# Substitutions in a nanobody against a DUF3253 protein

The surface covered by this nanobody combined an exposed helix near the start of the target, the end of a later helix with its adjoining loop, and the C-terminal tail. The target was a DUF3253 domain-containing protein from Alphaproteobacteria. All structures here were computed rather than measured, as was every verdict on whether binding rose, fell or held steady.

Target sequence: MQKQSDNAVIDRTIMALLATLESGKSLDPTLVARQIAGPDEQKWRLVMKPIRARAIALAHDESLVILRKGKPADPDNFKGLYRLGPVE

Starting nanobody: DVQLQESGGGLVQAGGSLRLSCAASGSISSLIFMGWWRQAPGKEREFVARIDRFDVIRLADSVKGRFTISIDSAENTLALQMNRLKPEDTAVYYCFARTSGRYWGQGTQVTVSS

Backbone model:
């Protein structure tokens, strides 16, 4: 189970990376993982599930939008590859 | 419940500066983010700037380099410093707060004349 302090790190990383995006762009969640855990895939893959969980929580807070194939997805019901978008 | 009160609007010449303030009161311990939206006559309300609980700032492209957003957590006051104002910045500016709920201020008019 991820500690609460780890959640704050994930949230901050997601939101900081989203803030650097040009208009109309989206964020690859693997970039978030690499930022947190470094370039070693065996290590950054381990934070992908926690990242997804925080992305869902942040989407419910209207802090970001989860995107599938460029379209907003239901944070409670999506599968497969996704990206993260800023909200206004 | 959260109450938001904007102030600092007014008439200013193009190229001038104006500072908006938004005093927040009530149940703000669970604040997620605050920000500013604006609405010009005949247009939809549009995003201007926001700052979240991690102090991460996002600005609309149209105001980058001209506007600065900040929050004074001791006074629970959100500020928007608007520099190099243009006539297209003319709008009613609304303060917004996101907690478990969504709260809007009443708005303050900004008019930029040439």
């Amino acid at each position: 189970m991820q500690k609460q302090s780890d959640n704050a790190v994930i949230d901050r990383t997601i939101m900081a990376l989203l803030a650097t995006l040009e208009s109309g762009k989206s964020l690859d969640p693997t970039l978030v993982a690499r930022q947190i855990a470094g370039p070693d895939e065996q290590k950054w893959r381990l934070v992908m599930k926690p990242i997804r969980a925080r992305a869902i929580a942040l989407a419910h807070d209207e802090s970001l939008v989860i995107l599938r194939k460029g379209k907003p997805a239901d944070p409670d019901n999506f599968k497969g590859l996704y990206r993260l978008g800023p909200v206004e | 419940d959260v109450q938001l009160q904007e102030s600092g609007g007014g008439l200013v010449q193009a190229g001038g500066s104006l500072r908006l303030s938004c005093a927040a009161s009530g149940s703000i311990s669970s604040l997620i983010f605050m920000g500013w939206w604006r609405q010009a006559p005949g247009k939809e309300r549009e995003f201007v700037a926001r700052i979240d609980r991690f102090d991460v700032i996002r600005l609309a492209d149209s105001v980058k380099g001209r506007f600065t957003i900040s929050i004074d957590s001791a006074e629970n006051t959100l500020a928007l410093q608007m520099n190099r104002l243009k006539p297209e910045d003319t709008a009613v500016y609304y303060c917004f707060a996101r907690t478990s709920g969504r709260y809007w201020g009443q708005g303050t008019q900004v008019t930029v004349s040439s």

Residues are numbered sequentially along each chain, without an antibody numbering scheme. In the starting model, the binder's CDR2 loop lay against the target's helix from Asp11 to Ala16, while CDR1 and CDR3 met the target's His60, Asp61 and Glu62. Framework residues reached the target's Glu88 in the tail. Each design was made from, and compared with, the best one so far, called the baseline.

1. The binder's Val56, in CDR2, rested against the target's Met15 and Ala16 and was changed to Ile. In terms of predicted binding, this made the nanobody superior to the starting design, and it became the baseline. Ile56 kept those contacts and also reached the target's Arg12, so its extra carbon probably covered the helix more fully. The binder's Arg58 also gained a hydrogen bond to the target's Leu21 backbone and a salt bridge with Glu88.

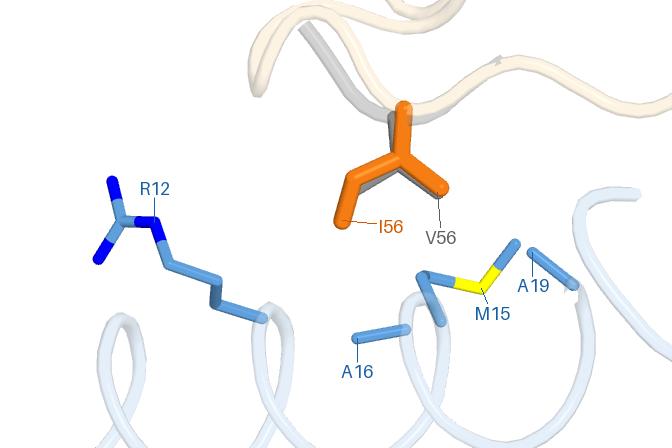
Val56 to Ile beside the target's Arg12, Met15, Ala16 and Ala19, with the old side chain in gray, the new one in orange and target residues in blue. Dashes in these pictures mark polar contacts in a single prediction; only those that persist from model to model count as bonds in the text.

2. The binder's Arg102, in CDR3, formed a salt bridge with the target's Glu62 and was changed to Ser. The computed outcome was no real change in binding, so the baseline stayed. Ser102 only grazed Glu62, while the binder's Arg98 added contact with it. With that second arginine at hand, the lost salt bridge was apparently dispensable.

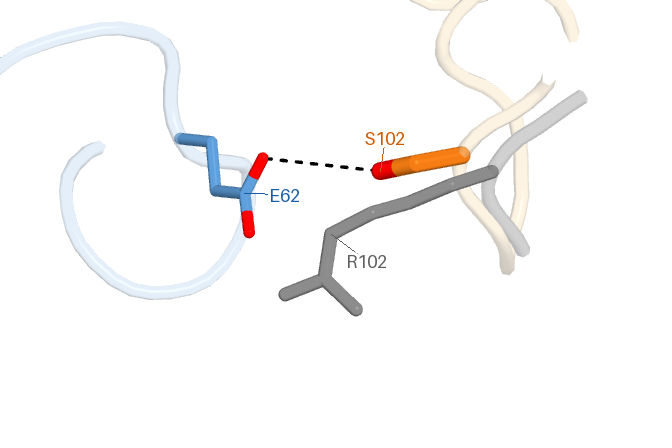
Arg102 to Ser, with the target's Glu62.

3. The same Arg102, paired with the target's Glu62, was next changed to Asp. Predicted binding came out far weaker than for the baseline, and the substitution was dropped. The complex could not be modelled with confidence. Since Ser had been tolerated, the likely problem was placing a negative charge beside the target's own.

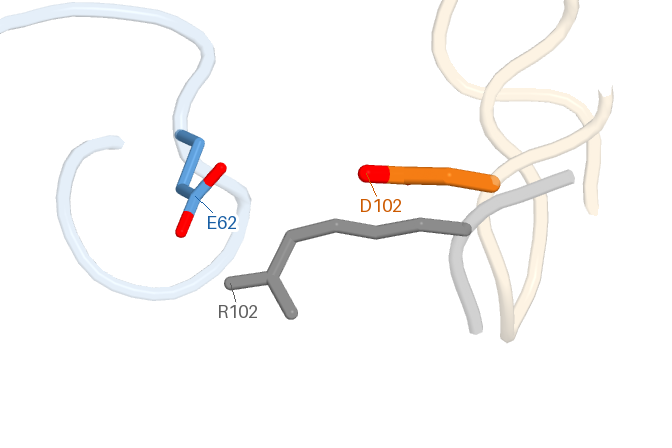
Arg102 to Asp, with the target's Glu62.

4. Arg102 to Glu put a longer acidic side chain in place of the salt bridge to the target's Glu62. This presumably made the binder far inferior to the baseline, which was retained. Again no reliable binding arrangement emerged. The added reach did not help, which fitted charge repulsion as the explanation for both acids.

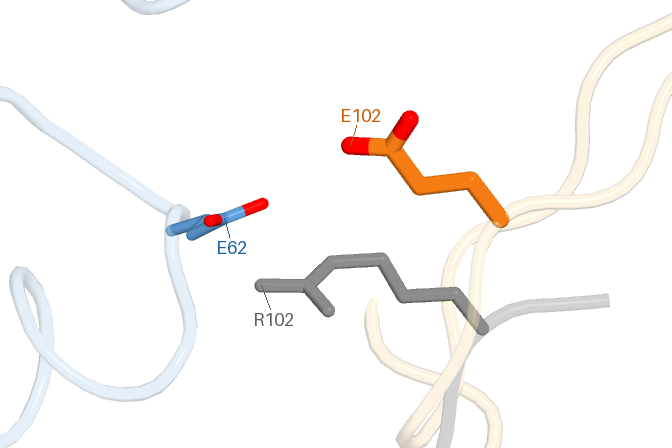
Arg102 to Glu, with the target's Glu62.

5. The binder's Arg98, in CDR3, hydrogen-bonded to the backbone of the target's His60 and Asp61 and formed a salt bridge with Glu62. It was changed to Lys. The predicted result was essentially unchanged binding, and the baseline kept Arg. Lys98 lay against Glu62 without those specific bonds, so a long, positive side chain near this acidic patch may have been enough.

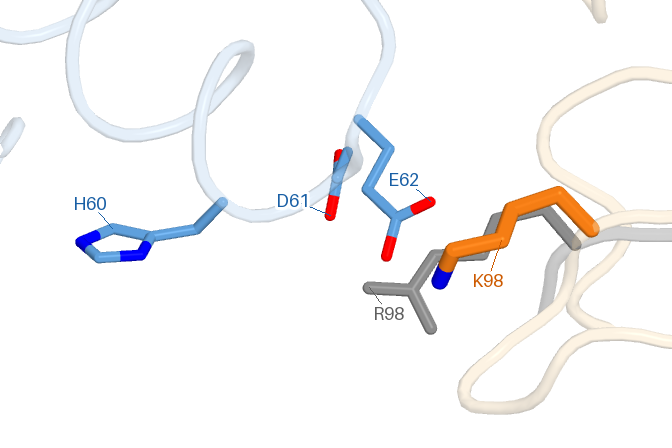
Arg98 to Lys, with the target's His60, Asp61 and Glu62.

6. This design combined Phe33 to Trp, in CDR1, with Arg102 to Tyr. Phe33 had only brushed the target's Asp61, Glu62 and Ser63, while Arg102 paired with Glu62. Computed binding came out far weaker than for the baseline, and neither substitution was kept. The model gave no dependable placement of the binder. Either bulky ring might have crowded the target's loop, but their effects could not be separated.

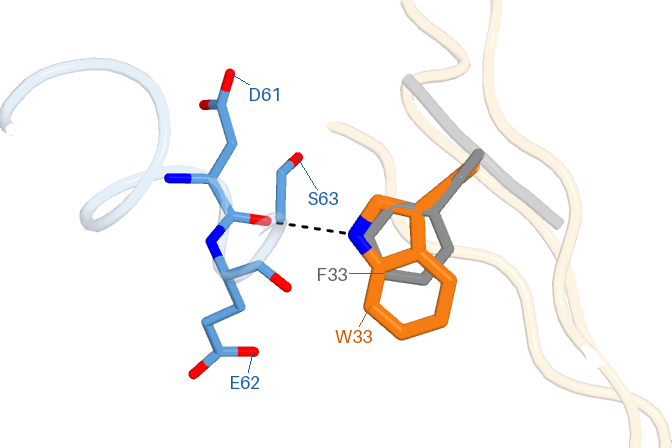
Phe33 to Trp, with the target's Asp61, Glu62 and Ser63.

7. Asp55 to Gly and Arg58 to Ile were made together in CDR2. Asp55 had no lasting contact with the target. Arg58 hydrogen-bonded to the backbone of the target's Leu18 and Leu21, touched Pro86 and formed a salt bridge with Glu88. The pair was predicted to make the binder superior to the baseline, and both were carried forward. Gly55 made no lasting contact either, and Ile58 settled against the target's Ala19. The binder's Arg50 gained contact with the target's Ser63, and the binder's Asp61 hydrogen-bonded to the target's Ser23. A nonpolar side chain may have suited the helix, or glycine may have eased the loop's turn, but neither was tested alone.

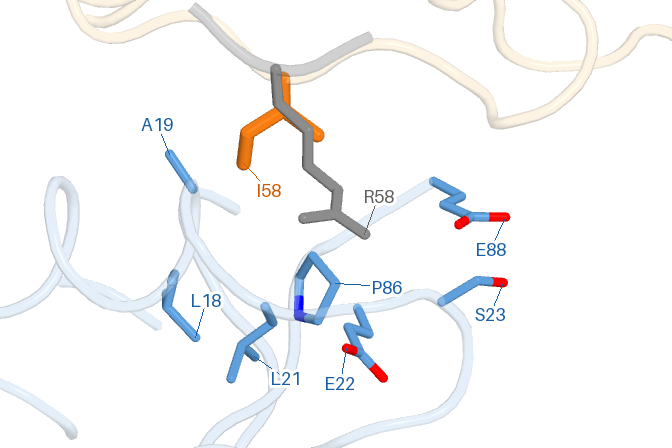
Arg58 to Ile, with target residues including Leu18, Ala19, Leu21, Pro86 and Glu88.

8. Phe54 to Glu was combined with Ile56 to Tyr, both in CDR2. Phe54 had lain against the target's Asp11 and Arg12, and Ile56 against Met15 and Ala16. The predicted outcome was a large loss of binding, so both were discarded. No trustworthy complex was obtained. Glu54 could have been repelled by Asp11, and Tyr56 could have been too large to sit against the helix, but the cause remained open.

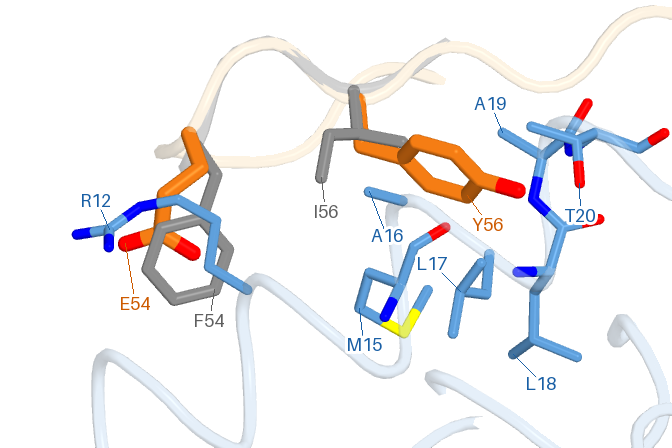
Ile56 to Tyr and Phe54 to Glu, laid onto the earlier design's pose, with target residues including Arg12, Met15, Ala16 and Ala19.

9. Phe54 to Tyr added a hydroxyl to the ring beside the target's Asp11 and Arg12. With it came Arg98 to Gln, replacing the residue that bonded to the target's His60, Asp61 and Glu62. Modelled binding came out far weaker, and the baseline stood. The binder's position on the target was uncertain. Losing the charge at position 98 was a plausible cause, though the hydroxyl could also have been responsible.

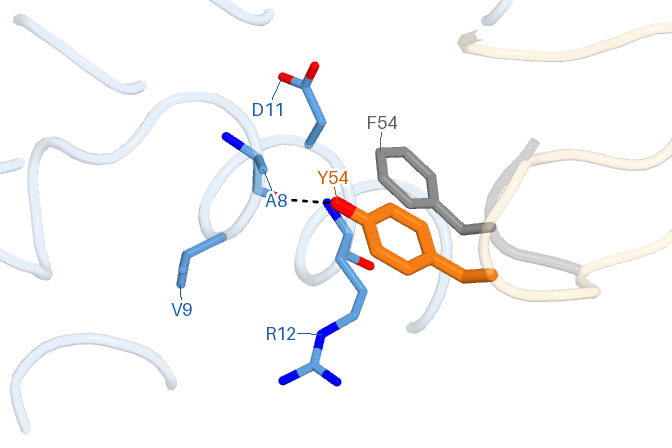
Phe54 to Tyr, with the target's Ala8, Val9, Asp11 and Arg12.

10. The binder's Ile58, which touched the target's Ala19, was changed to Phe. This presumably made the nanobody a stronger binder than the baseline, and the design took its place. Phe58 contacted the target's Met15, Leu18, Ala19 and Pro86, spanning a hydrophobic patch between helix and tail. That broader coverage seemed to outweigh the loss of the binder's Arg50 hydrogen bond to the target's Glu62 backbone and its close contact with Ser63.

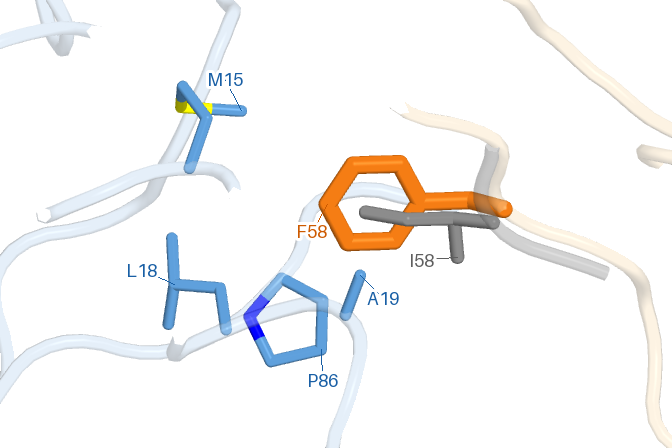
Ile58 to Phe, with the target's Met15, Leu18, Ala19 and Pro86.

11. The binder's Arg102, still in its salt bridge with the target's Glu62, was changed to His. The computed outcome was no appreciable change in binding, and Arg stayed. His102 hydrogen-bonded to Glu62 instead. As with Ser, this suggested that the position could do without a full positive charge, provided it did not turn negative.

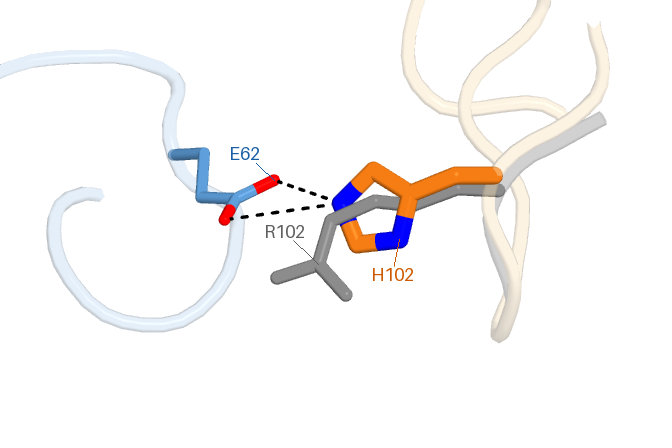
Arg102 to His, with the target's Glu62.

12. The binder's Phe54, against the target's Asp11 and Arg12, was changed to Leu. Predicted binding came out far weaker than for the baseline, so Phe was retained. Leu54 still touched both residues, and its backbone hydrogen-bonded to Arg12, but the binder's Arg53 lost its salt bridge with Asp11. Hydrophobicity alone was apparently insufficient. The flat ring may have fitted better against Arg12 and helped hold Arg53 in place.

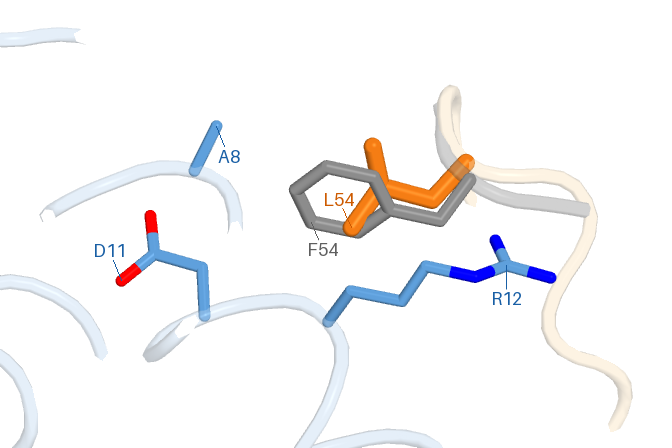
Phe54 to Leu, with the target's Ala8, Asp11 and Arg12.

13. The binder's Ile56, against the target's Met15 and Ala16, was changed to Gln. In predicted binding, this left the nanobody on par with the baseline, which kept Ile. Gln56 held those contacts and extended to the target's Ala19, while the binder's Phe54 gained contact with Met15. Reach along the helix may have mattered more here than being strictly nonpolar.

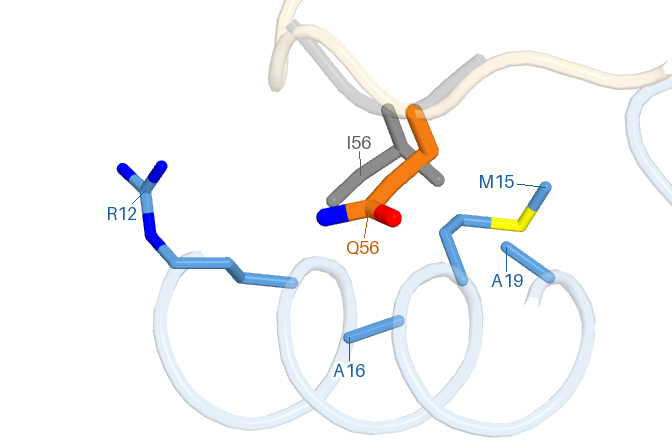
Ile56 to Gln, with the target's Arg12, Met15, Ala16 and Ala19.

14. Ile32 to Ala, in CDR1, was paired with Phe58 to Met. Ile32 had touched the target's Asp61, and Phe58 had covered Met15, Leu18, Ala19 and Pro86. The predicted outcome was a large loss of binding, and neither was adopted. Ala32 still touched Asp61, but Met58 kept only Leu18 and Ala19. New contacts from the binder's Arg50 to the target's Glu62 and Ser63, and from Arg98 to the target's Asp61, did not compensate. Thinner coverage of the hydrophobic patch was a plausible reason, although the smaller Ala32 may also have contributed.

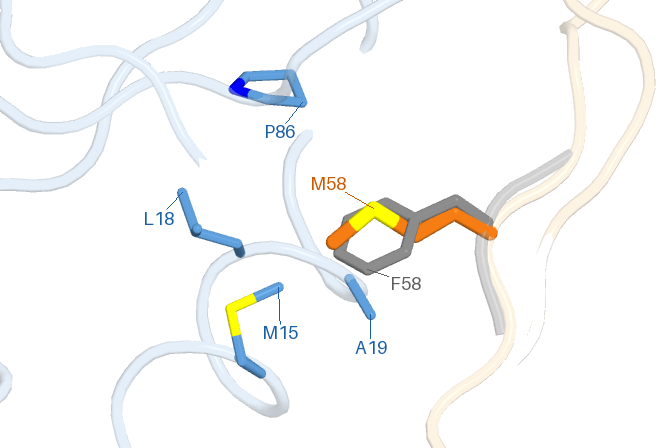
Phe58 to Met, with the target's Met15, Leu18, Ala19 and Pro86.

15. Ile56 to Lys was combined with Arg98 to Asn. Ile56 had contacted the target's Met15 and Ala16, and Arg98 had bonded to His60, Asp61 and Glu62. Computed binding came out far weaker, leaving the baseline in place. The modelling did not settle on a convincing complex. Lys56 may have been repelled by the target's nearby Arg12, or the short, neutral Asn98 may have failed to hold the acidic patch.

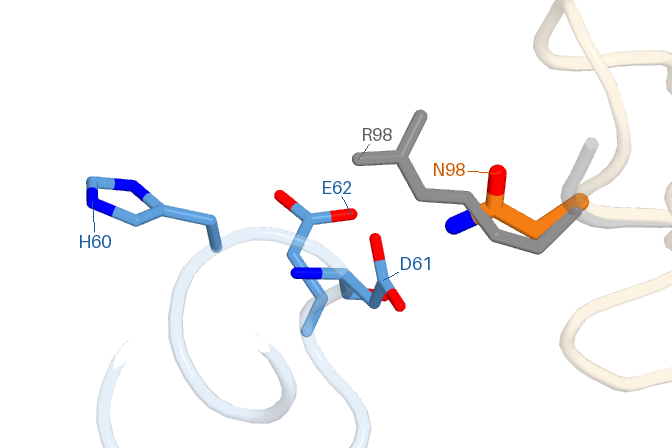
Arg98 to Asn, laid onto the earlier design's pose, with the target's His60, Asp61 and Glu62.

16. The binder's Phe54, lying against the target's Asp11 and Arg12, was changed to Pro. This was predicted to make the binder far inferior to the baseline, and it was set aside. No binding geometry could be assigned with confidence. Proline removed the aromatic ring, as Leu had, and may also have distorted CDR2 by restricting its backbone.

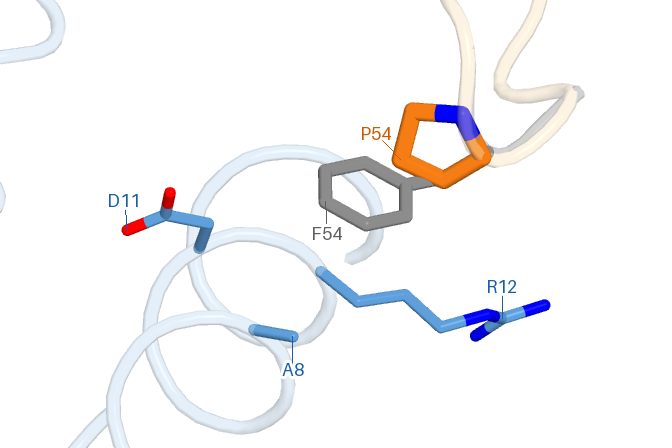
Phe54 to Pro, laid onto the earlier design's pose, with the target's Ala8, Asp11 and Arg12.

The best design overall was design 10, which differed from the start by Asp55 to Gly, Val56 to Ile and Arg58 to Phe, all in CDR2. Its interface was modelled with confidence, and it was predicted to bind far better than the starting nanobody.

Final nanobody: DVQLQESGGGLVQAGGSLRLSCAASGSISSLIFMGWWRQAPGKEREFVARIDRFGIIFLADSVKGRFTISIDSAENTLALQMNRLKPEDTAVYYCFARTSGRYWGQGTQVTVSS

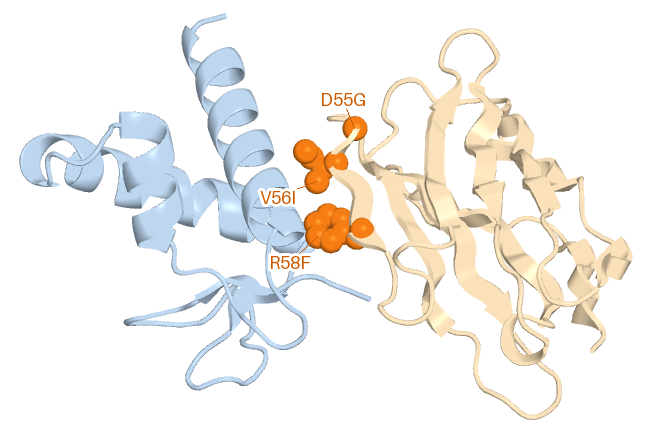
The whole final complex, with the target in pale blue, the binder in pale orange and the side chains that differ from the start as orange spheres.

Against this target, the predictions favored a CDR2 that covered the exposed helix closely. They favored Phe at binder position 58, over the target's Met15, Leu18, Ala19 and Pro86, and a medium-sized side chain such as Ile or Gln at 56, against Met15 and Ala16. Position 54 did best as Phe against the target's Asp11 and Arg12, with the binder's Arg53 paired with Asp11. Gly55 was kept, though its own contribution was unknown.

At the target's acidic Asp61 and Glu62, the predictions favored Arg or Lys at binder position 98, although neutral replacements were tried only alongside other substitutions. Position 102 accepted Arg, Ser or His. The clearest things to avoid were Asp or Glu at 102 and Leu or Pro at 54, each of which alone caused a large loss of predicted binding.